Mutating an antibody Fv against a SWIM-type domain-containing protein

The target is a SWIM-type domain-containing protein from unclassified Caudoviricetes: MFYTIKKNSENSDYKISSFNDYETHPNNTYELKVRGRAVYCNCPASRHACRHVQMYWRTKEQSLLDKPNLIDFTNNSEMIVKPIKAFIVE

The starting Fv, with its heavy (H:) and light (L:) chains each numbered sequentially, is: VH: QVQLVQSGSELKKPGASVKVSCKASGYTFTDHLMNWVRQAPGQGLEWMGWIDPETGETTYAQGFTGRFVFSLDTSVSTAYLQISSLKAEDTAVYYCARLDEEKIGYTYDLIGFAVWGQGTTVTVSS VL: DIQMTQSPSTLSASVGDRVTITCRASQSISIYLAWYQQKPGKAPKLLIYKASNLQSGVPSRFSGSGSGTEFTLTISSLQPDDFATYYCQQYVGFEMTFGQGTKLEIK

This is the structural model for those sequences.
Amino acid sequence: MFYTIKKNSENSDYKISSFNDYETHPNNTYELKVRGRAVYCNCPASRHACRHVQMYWRTKEQSLLDKPNLIDFTNNSEMIVKPIKAFIVE
Amino acid sequence: QVQLVQSGSELKKPGASVKVSCKASGYTFTDHLMNWVRQAPGQGLEWMGWIDPETGETTYAQGFTGRFVFSLDTSVSTAYLQISSLKAEDTAVYYCARLDEEKIGYTYDLIGFAVWGQGTTVTVSS
Amino acid sequence: DIQMTQSPSTLSASVGDRVTITCRASQSISIYLAWYQQKPGKAPKLLIYKASNLQSGVPSRFSGSGSGTEFTLTISSLQPDDFATYYCQQYVGFEMTFGQGTKLEIK
């Protein structure tokens, strides 16, 4: 399972999508709402401490929020964010 | 102490422009979104939008996407609201308000508008 | 675009009364609702954030509850200083909209 983050074209918020293997259709898509330093995910798990918020910060740290990206999260202590050639979702 | 100090009251004629300032002190100006809120005489609070002092990004509420412009001078920790082509209906008190947040683990969560400017009265009359 | 509807628009009450003001969101805002108090000629003052958290320096007679779409502000024993206009606000949507306000008047 991997993830990608893509900025909404209409606002400052983001979508985070999960995928199984090499599928082009997301398993789940959630919203990441960004208000300055505050980041909120609308997923069921948590408002502010979910893994999706952690993925946002790691992706931002690597300057990949505005670029095609892939997030592989193999365990809680290690997350790999890397650039890819094109966005998987629209 | 955290403070937002706005410029003084303005009396303008229809068609003129006005620029309201909001000077921040006591905190790192780029850490918090700056919001603008309008209150017409005898009316409720109306959110106009925000500007991000870190990036310069703006968001305007529907109805404020034309004649209203948010801007910054980060060298003096000041946000500005400019209103062009003033109309009588622009008569109001204009507030700046900081979006506050609290640290939760590795990130921040929203508190709301805990710090407000004192308001600037803009009166538009012929 | 999330609309916030307050009720009542005006509330008359006496010192010592328990009062409740209601705010309804047109769609879920989770807990991201604030309550403000405003007196004539003054900037609004934050009372409650995240639906139920009391802001520092606010008297404990103020309390908030709710999540999702239905929220309440309660004043357990009304004091003379509490006669003001009260606003709810959602601050998680794209537009951070206010309710229309509730004017709390002395009976």
């Amino acid at each position: 399972m991997f993830y990608t983050i893509k900025k909404n074209s209409e606002n400052s918020d983001y979508k985070i999508s999960s995928f199984n293997d090499y599928e082009t259709h997301p398993n789940n898509t959630y919203e990441l709402k960004v208000r300055g330093r505050a980041v909120y995910c609308n997923c069921p798990a948590s408002r502010h401490a979910c893994r999706h918020v952690q993925m946002y910060w790691r992706t931002k740290e690597q300057s990949l929020l505005d670029k095609p990206n892939l997030i592989d999260f193999t365990n809680n202590s290690e997350m790999i964010v890397k650039p890819i050639k094109a966005f998987i979702v629209e | 102490q955290v403070q937002l100090v706005q410029s003084g009251s303005e009396l303008k004629k229809p068609g003129a422009s006005v620029k309201v300032s909001c000077k921040a002190s006591g905190y790192t100006f780029t850490d918090h979104l700056m919001n603008w809120v309008r209150q017409a005489p005898g009316q409720g609070l109306e959110w106009m939008g925000w500007i991000d002092p870190e990036t310069g990004e703006t968001t305007y509420a529907q109805g404020f996407t034309g004649r209203f412009v948010f801007s910054l001078d980060t060298s003096v920790s000041t946000a500005y609201l400019q209103i062009s082509s003033l109309k009588a209906e622009d008569t109001a008190v204009y507030y700046c308000a900081r979006l506050d947040e609290e640290k939760i683990g590795y990130t921040y969560d929203l508190i709301g508008f805990a710090v407000w400017g004192q308001g600037t009265t803009v009166t538009v009359s012929s | 675009d999330i609309q916030m509807t307050q009720s009542p628009s005006t509330l008359s009450a006496s010192v010592g009364d328990r009062v409740t003001i209601t705010c309804r969101a047109s769609q879920s805002i989770s807990i991201y609702l604030a309550w403000y108090q405003q007196k004539p000629g003054k900037a609004p003052k934050l009372l409650i954030y995240k639906a139920s958290n009391l802001q520092s320096g606010v008297p404990s007679r103020f309390s908030g509850s709710g999540s999702g779409t239905e929220f309440t502000l309660t004043i357990s024993s009304l004091q003379p200083d509490d006669f003001a206009t009260y606003y709810c606000q959602q601050y998680v949507g794209f537009e951070m909209t206010f309710g229309q306000g509730t004017k709390l008047e002395i009976k």

All structures and binding outcomes here come from computation, and none has been measured.

The first candidate makes H:Tyr106→Phe in CDR-H3 with L:Gly93→Ser and L:Phe94→Gln in CDR-L3, and is predicted to bind better than the start. H:Phe106 gives up hydrogen bonding to the backbone of Ala49 and Cys50 (residues without a prefix are the target's). It still rests against Ala49, Val53, Gln54 and Trp57, suggesting that a ring suffices on this largely nonpolar patch. The light-chain positions keep their partners, while elsewhere H:Glu54 gains a salt bridge to Lys60, and H:Trp50 and H:Glu57 reach Ser12. This candidate becomes the template, the best design so far, on which further mutations are made.

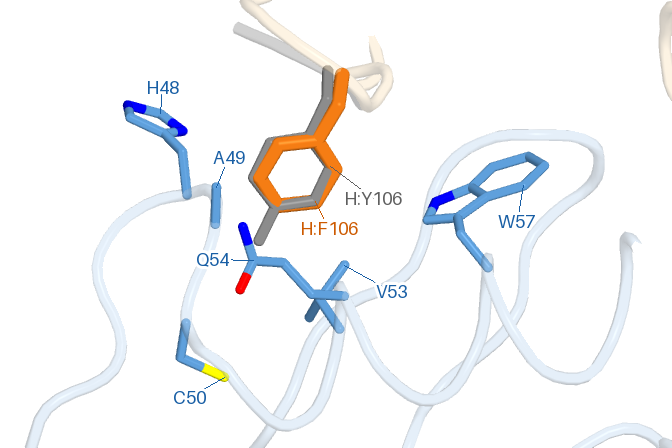
H:Tyr106→Phe is shown with the old side chain gray, the new one orange, and target residues including Ala49, Val53, Gln54 and Trp57 blue. These views use one predicted model apiece and draw its polar contacts as dashes; a bond that most other predictions lack is treated as absent in the text.

With H:Glu101→Asp, H:Phe106→Leu and L:Tyr32→Trp, the Fv is predicted to bind far worse, and the template stays. No reliable pose emerges, so only the old contacts offer clues. The shorter aspartate may struggle to keep the salt bridge to Arg37, leucine may cover the helix around Val53 less well, and tryptophan adds bulk beside Tyr40.

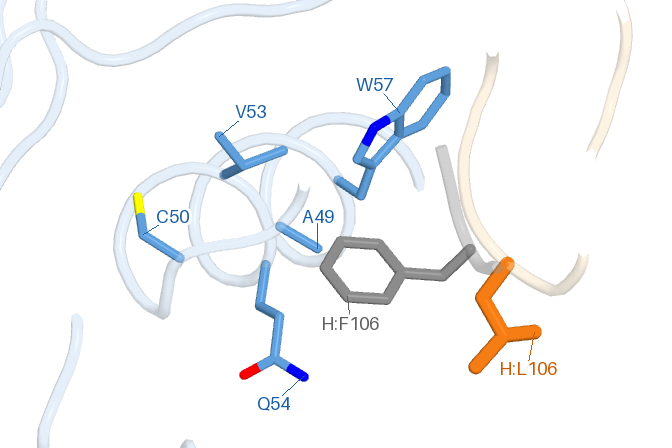
H:Phe106→Leu is overlaid on the template's pose beside target Ala49, Val53, Gln54 and Trp57.

Combining H:Asp31→Glu, H:Glu54→Asp and H:Tyr108→Arg is computed to be strongly unfavorable, and leaves the binding geometry uncertain. The acid swaps preserve charge but alter the reach toward Arg37 and Lys60, respectively. H:Tyr108 lies against Arg37 and hydrogen-bonds to it in the template, so an arginine there plausibly adds repulsion.

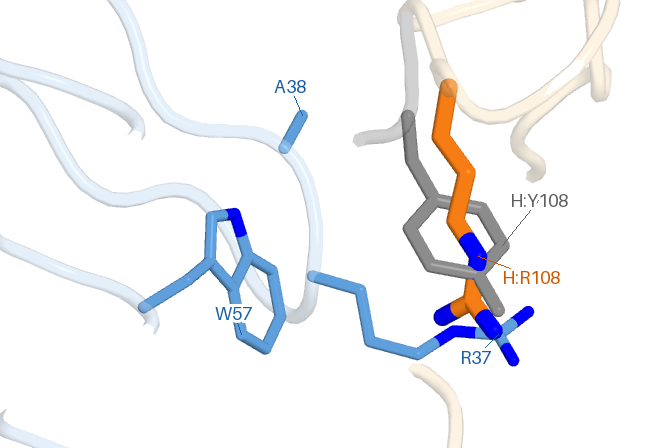
H:Tyr108→Arg is overlaid on the template's pose near target Arg37, Ala38 and Trp57.

The candidate carrying H:Asp109→Thr, H:Leu110→Asp and L:Tyr32→Asn underperforms badly in silico and cannot be placed with confidence. All three original residues touch Tyr40, with H:Leu110 also covering Arg35 and Ala38. Disturbing several partners of one ring, while putting a charge where leucine packs, may account for the loss.

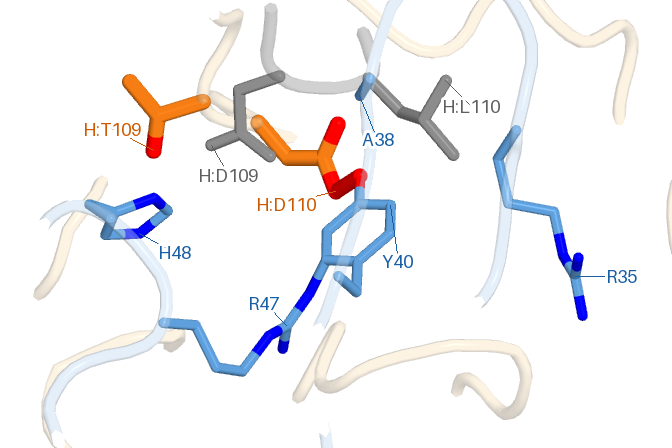
H:Leu110→Asp and H:Asp109→Thr appear with target Arg35, Ala38 and Tyr40.

Next come H:Asp31→Tyr, L:Tyr32→Asp and the reversion L:Ser93→Gly, which together are predicted to stabilize the complex. In CDR-L1, L:Asp32 trades packing against Tyr40 for a salt bridge to Arg47, and H:Asp109 also turns from Tyr40 to pair with that arginine. In CDR-H1, H:Tyr31 still leans on Arg37 without the old salt bridge, while L:Gly93 keeps the backbone hydrogen bond to Arg35. H:Phe106 exchanges Ala49 and Trp57 for His48. Charge pairing around Arg47 is a plausible source of the gain, though no mutation is isolated. This is the new template.

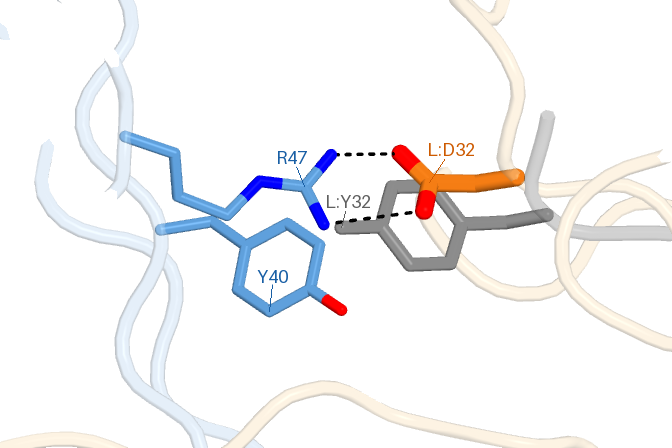
L:Tyr32→Asp is shown beside target Tyr40 and Arg47.

A candidate with H:Ile104→Leu, H:Tyr108→Lys and H:Asp109→Asn, all in CDR-H3, is predicted to bind much more weakly. It has no dependable pose, but the template suggests an electrostatic cost. Lysine brings positive charge toward Arg37, and neutral asparagine cannot sustain the salt bridge to Arg47. The leucine, next to His48, is chemically a milder change.

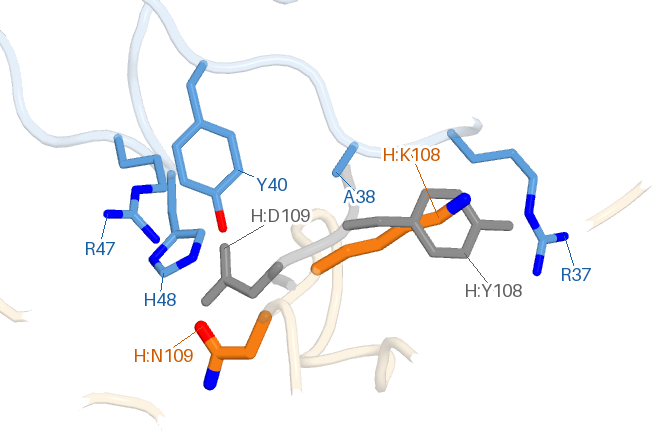
H:Tyr108→Lys and H:Asp109→Asn are overlaid on the template's pose near target Arg37, Arg47 and His48.

H:Glu57→Ile, H:Thr107→Leu and H:Leu110→Glu are predicted to destabilize the complex greatly. The Fv docks differently: H:Ile57 in CDR-H2 meets Tyr40 and His48 instead of Lys7 and Ser12, H:Leu107 finds no lasting partner, and H:Glu110 leaves the leucine's patch to pair with Arg37. A new salt bridge is weak evidence of progress when the whole interface has moved.

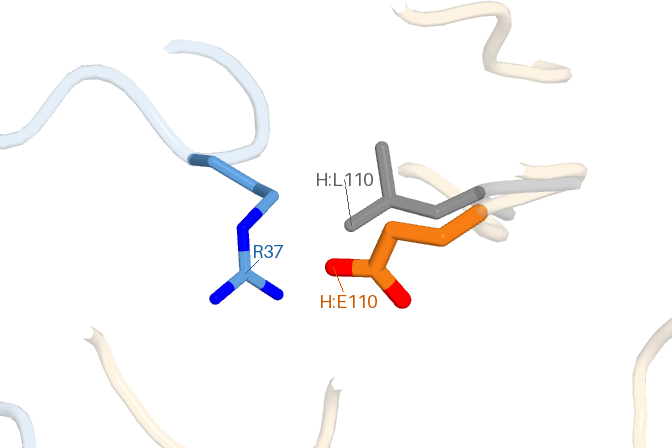
H:Leu110→Glu is shown near target Arg37, with the template overlaid on the candidate's pose.

Introducing H:Ile104→Asn, H:Phe106→Ser and L:Met96→Asp is computed to be highly unfavorable, with no trustworthy pose. In the template, the isoleucine touches His48, the phenylalanine spans His48, Val53 and Gln54, and the methionine lies against Arg35. Each replacement is more polar, so lost nonpolar packing is a likely explanation.

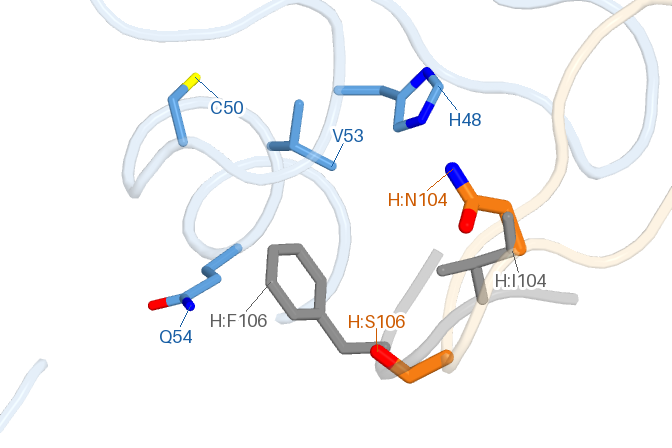
H:Phe106→Ser and H:Ile104→Asn appear with target His48, Cys50, Val53 and Gln54.

The candidate with H:Ile104→Leu, H:Tyr108→Arg and L:Gln94→Asp is predicted to bind worse. H:Leu104 still touches His48, but H:Arg108 loses the hydrogen bond to Arg37 and sets its own positive charge beside it. L:Asp94 gains a salt bridge to Lys33, yet replaces a hydrogen bond to Asp13 with a close approach of two acids. These like-charge pairs probably outweigh the new attraction.

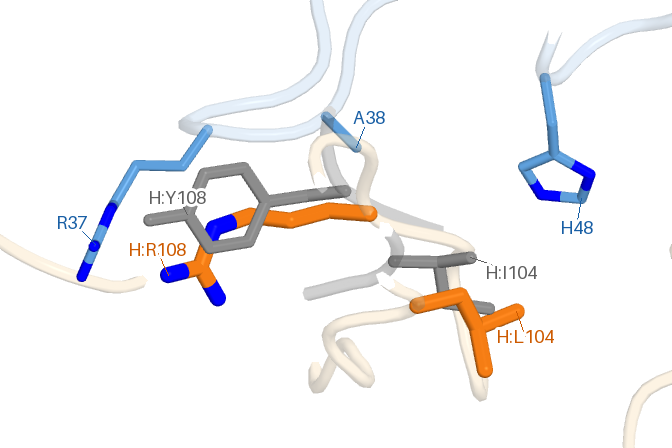
H:Tyr108→Arg and H:Ile104→Leu are shown with target Arg37, Ala38 and His48.

With H:Glu101→Phe, H:Asp109→Ser and L:Gly93→Val, the Fv underperforms the template in silico by a wide margin. Its placement is unresolved, but it lacks acids that pair with Arg37 and Arg47, which is probably costly. Valine may also strain the CDR-L3 backbone where glycine hydrogen-bonds to Arg35.

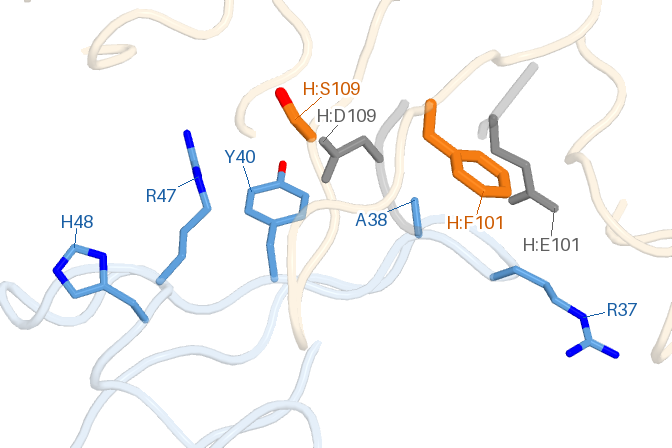
H:Glu101→Phe and H:Asp109→Ser appear near target Arg37, Tyr40, Arg47 and His48.

Adding H:Ile104→Glu to the reversions L:Asp32→Tyr and L:Gln94→Phe gives a candidate predicted to bind far more weakly. The pose shifts, and H:Glu104 leaves His48 and only grazes Ala49. L:Tyr32 settles against Arg47 and His48, and L:Phe94 spreads over the strands around Arg35 and Tyr40. However, the salt bridges from L:Asp32 to Arg47 and H:Glu57 to Lys7 vanish, as does the hydrogen bond to Asp13. The added aromatic packing apparently does not compensate.

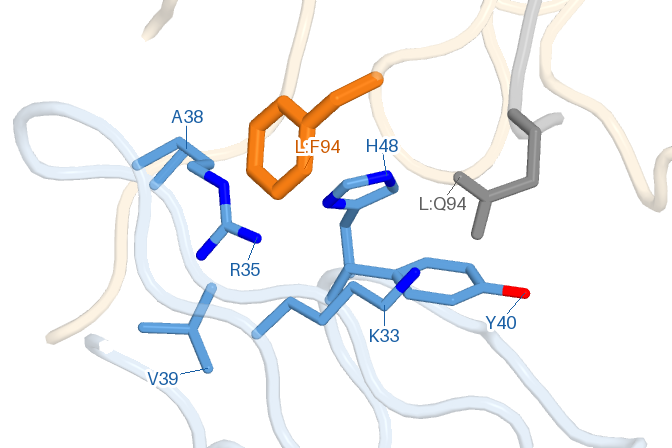
L:Gln94→Phe is shown among target Lys33, Arg35, Ala38, Tyr40 and His48, with the template overlaid on the candidate's pose.

Together, H:Leu33→Ile, H:Ile104→Gln and H:Tyr108→Ser are predicted to destabilize the complex severely, and yield no convincing pose. Serine keeps a hydroxyl but has neither the ring nor the reach that tyrosine uses against Arg37. The other mutations may disturb the packing of H:Leu33 against Arg35 and Gly36, and of H:Ile104 against His48.

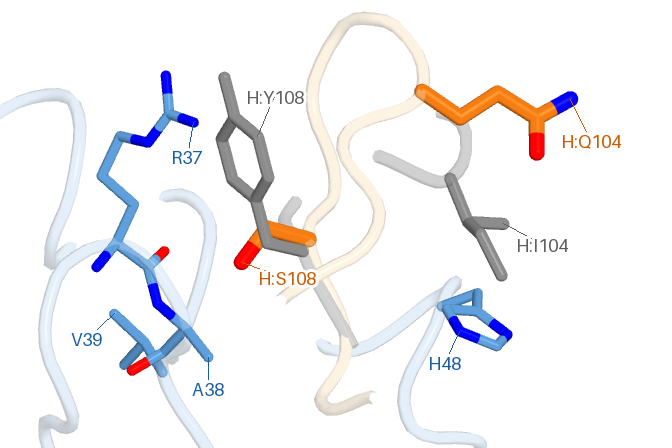
H:Tyr108→Ser and H:Ile104→Gln are overlaid on the template's pose beside target Arg37, Ala38, Val39 and His48.

The candidate bearing H:Ile104→Tyr, H:Asp109→Ile and L:Asp32→Trp underperforms in silico. All three new side chains touch His48, with the tyrosine also reaching Ala49 and the tryptophan Tyr40. Both salt bridges to Arg47 are gone, however, which suggests that this loop is better served by complementary charge than by extra hydrophobic bulk.

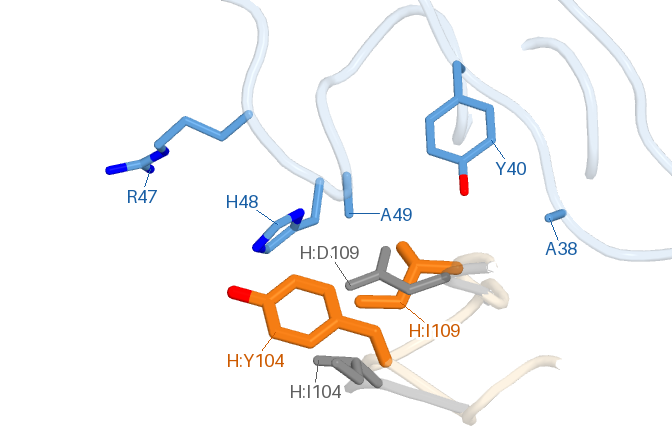
H:Asp109→Ile and H:Ile104→Tyr appear with target Tyr40, Arg47, His48 and Ala49.

With H:Leu110→Ala, L:Ser30→Asn and L:Val92→Ala, the Fv is predicted to bind more tightly. H:Ala110 sheds the leucine's packing but retains the backbone hydrogen bond to Tyr40. L:Asn30 hydrogen-bonds to Arg47, which serine only brushes, and L:Ala92 exchanges contact with Tyr40 for a backbone hydrogen bond to Lys33. H:Phe106 also regains Ala49 and Trp57. Smaller side chains may let the loops seat more comfortably, though their effect cannot be separated from the asparagine's. All three mutations enter the template.

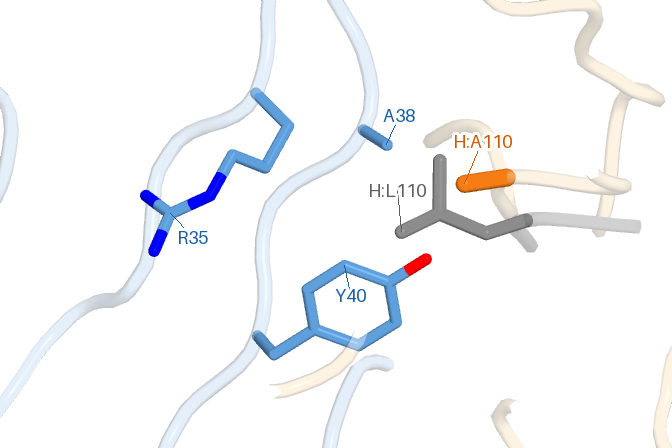
H:Leu110→Ala is shown beside target Arg35, Ala38 and Tyr40.

The combination of H:Leu33→Gly, H:Asp52→Thr and H:Glu57→Tyr is computed to be very unfavorable, and its pose is uncertain. Glycine removes the side chain that covers Arg35 and Gly36, and tyrosine cannot form the salt bridge to Lys7. Either could matter, whereas the faint contact of H:Asp52 with Gly36 explains little.

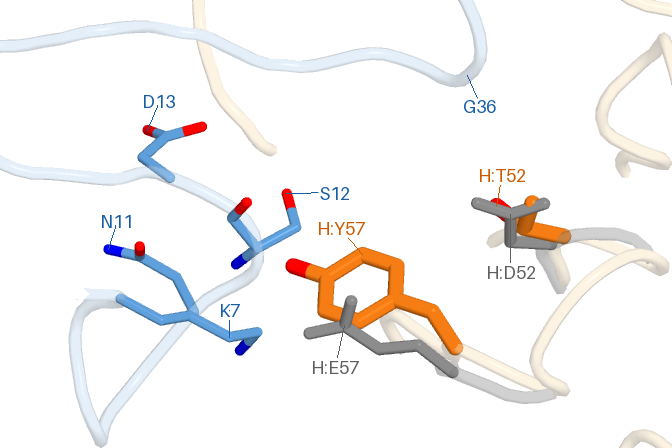
H:Glu57→Tyr and H:Asp52→Thr are overlaid on the template's pose near target Lys7, Ser12 and Gly36.

A candidate with H:Trp50→His, H:Glu57→Tyr and H:Thr107→Phe is predicted to bind much worse. The Fv adopts another pose, in which H:His50 meets Pro44 instead of Ser12 and H:Tyr57 has no stable contact. In the template, H:Thr107 nestles among His48, Val53 and Trp57 and hydrogen-bonds to the tryptophan. Phenylalanine may be too large for that niche, and lies instead against Cys50, Arg51, Gln54, Phe73 and Met79.

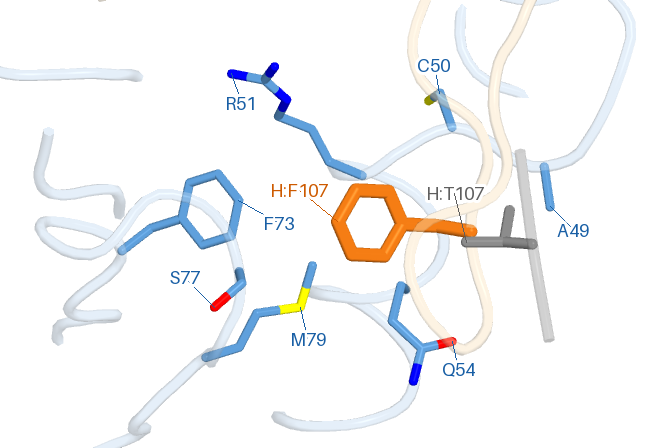
H:Thr107→Phe is shown among target Cys50, Arg51, Gln54, Phe73 and Met79, with the template overlaid on the candidate's pose.

The best design overall is the template carrying H:Asp31→Tyr, H:Tyr106→Phe, H:Leu110→Ala, L:Ser30→Asn, L:Tyr32→Asp, L:Val92→Ala and L:Phe94→Gln. It is predicted to bind far better than the start, with moderate confidence in its modelled interface.

Its sequence is: VH: QVQLVQSGSELKKPGASVKVSCKASGYTFTYHLMNWVRQAPGQGLEWMGWIDPETGETTYAQGFTGRFVFSLDTSVSTAYLQISSLKAEDTAVYYCARLDEEKIGFTYDAIGFAVWGQGTTVTVSS VL: DIQMTQSPSTLSASVGDRVTITCRASQSINIDLAWYQQKPGKAPKLLIYKASNLQSGVPSRFSGSGSGTEFTLTISSLQPDDFATYYCQQYAGQEMTFGQGTKLEIK

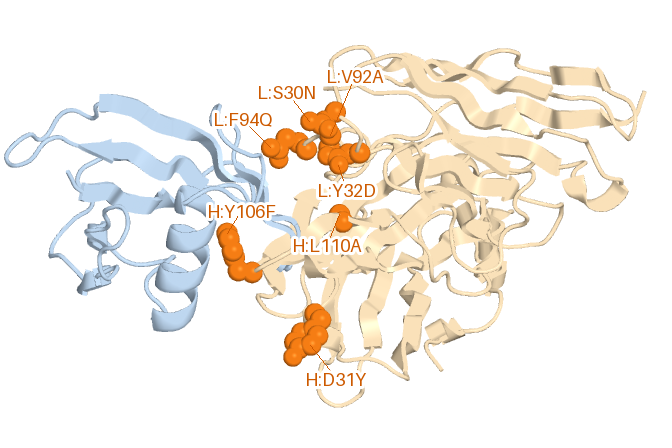
The whole final complex shows the target in pale blue, the binder in pale orange, and side chains that differ from the start as orange spheres.

Against this target, the predictions favor acids and hydrogen-bonding groups facing the basic residues. Arg37 is surrounded by H:Glu101, H:Tyr108 and H:Tyr31, and Arg47 is met by L:Asn30 and L:Asp32, the latter also pairing with Lys33. H:Glu57 and H:Glu54 pair with Lys7 and Lys60. H:Asp109, which ends up against Tyr40 and His48, also appears worth keeping, and neutral L:Gln94 suits the acidic Asp13.

They also favor nonpolar packing from H:Phe106 on the helix around Val53, H:Ile104 on His48 and H:Leu33 on Arg35 and Gly36, with compact H:Thr107 beside Trp57. Small residues suffice where the backbone makes the hydrogen bond, as at H:Ala110, L:Ala92 and L:Gly93. The predictions disfavor positive charge near Arg37, an acid near Asp13, removal of the acids facing Lys7 or Arg47, and polar replacements for H:Ile104 or acidic ones for H:Ala110. Because every candidate changes several residues at once, each of these preferences remains an inference from combinations.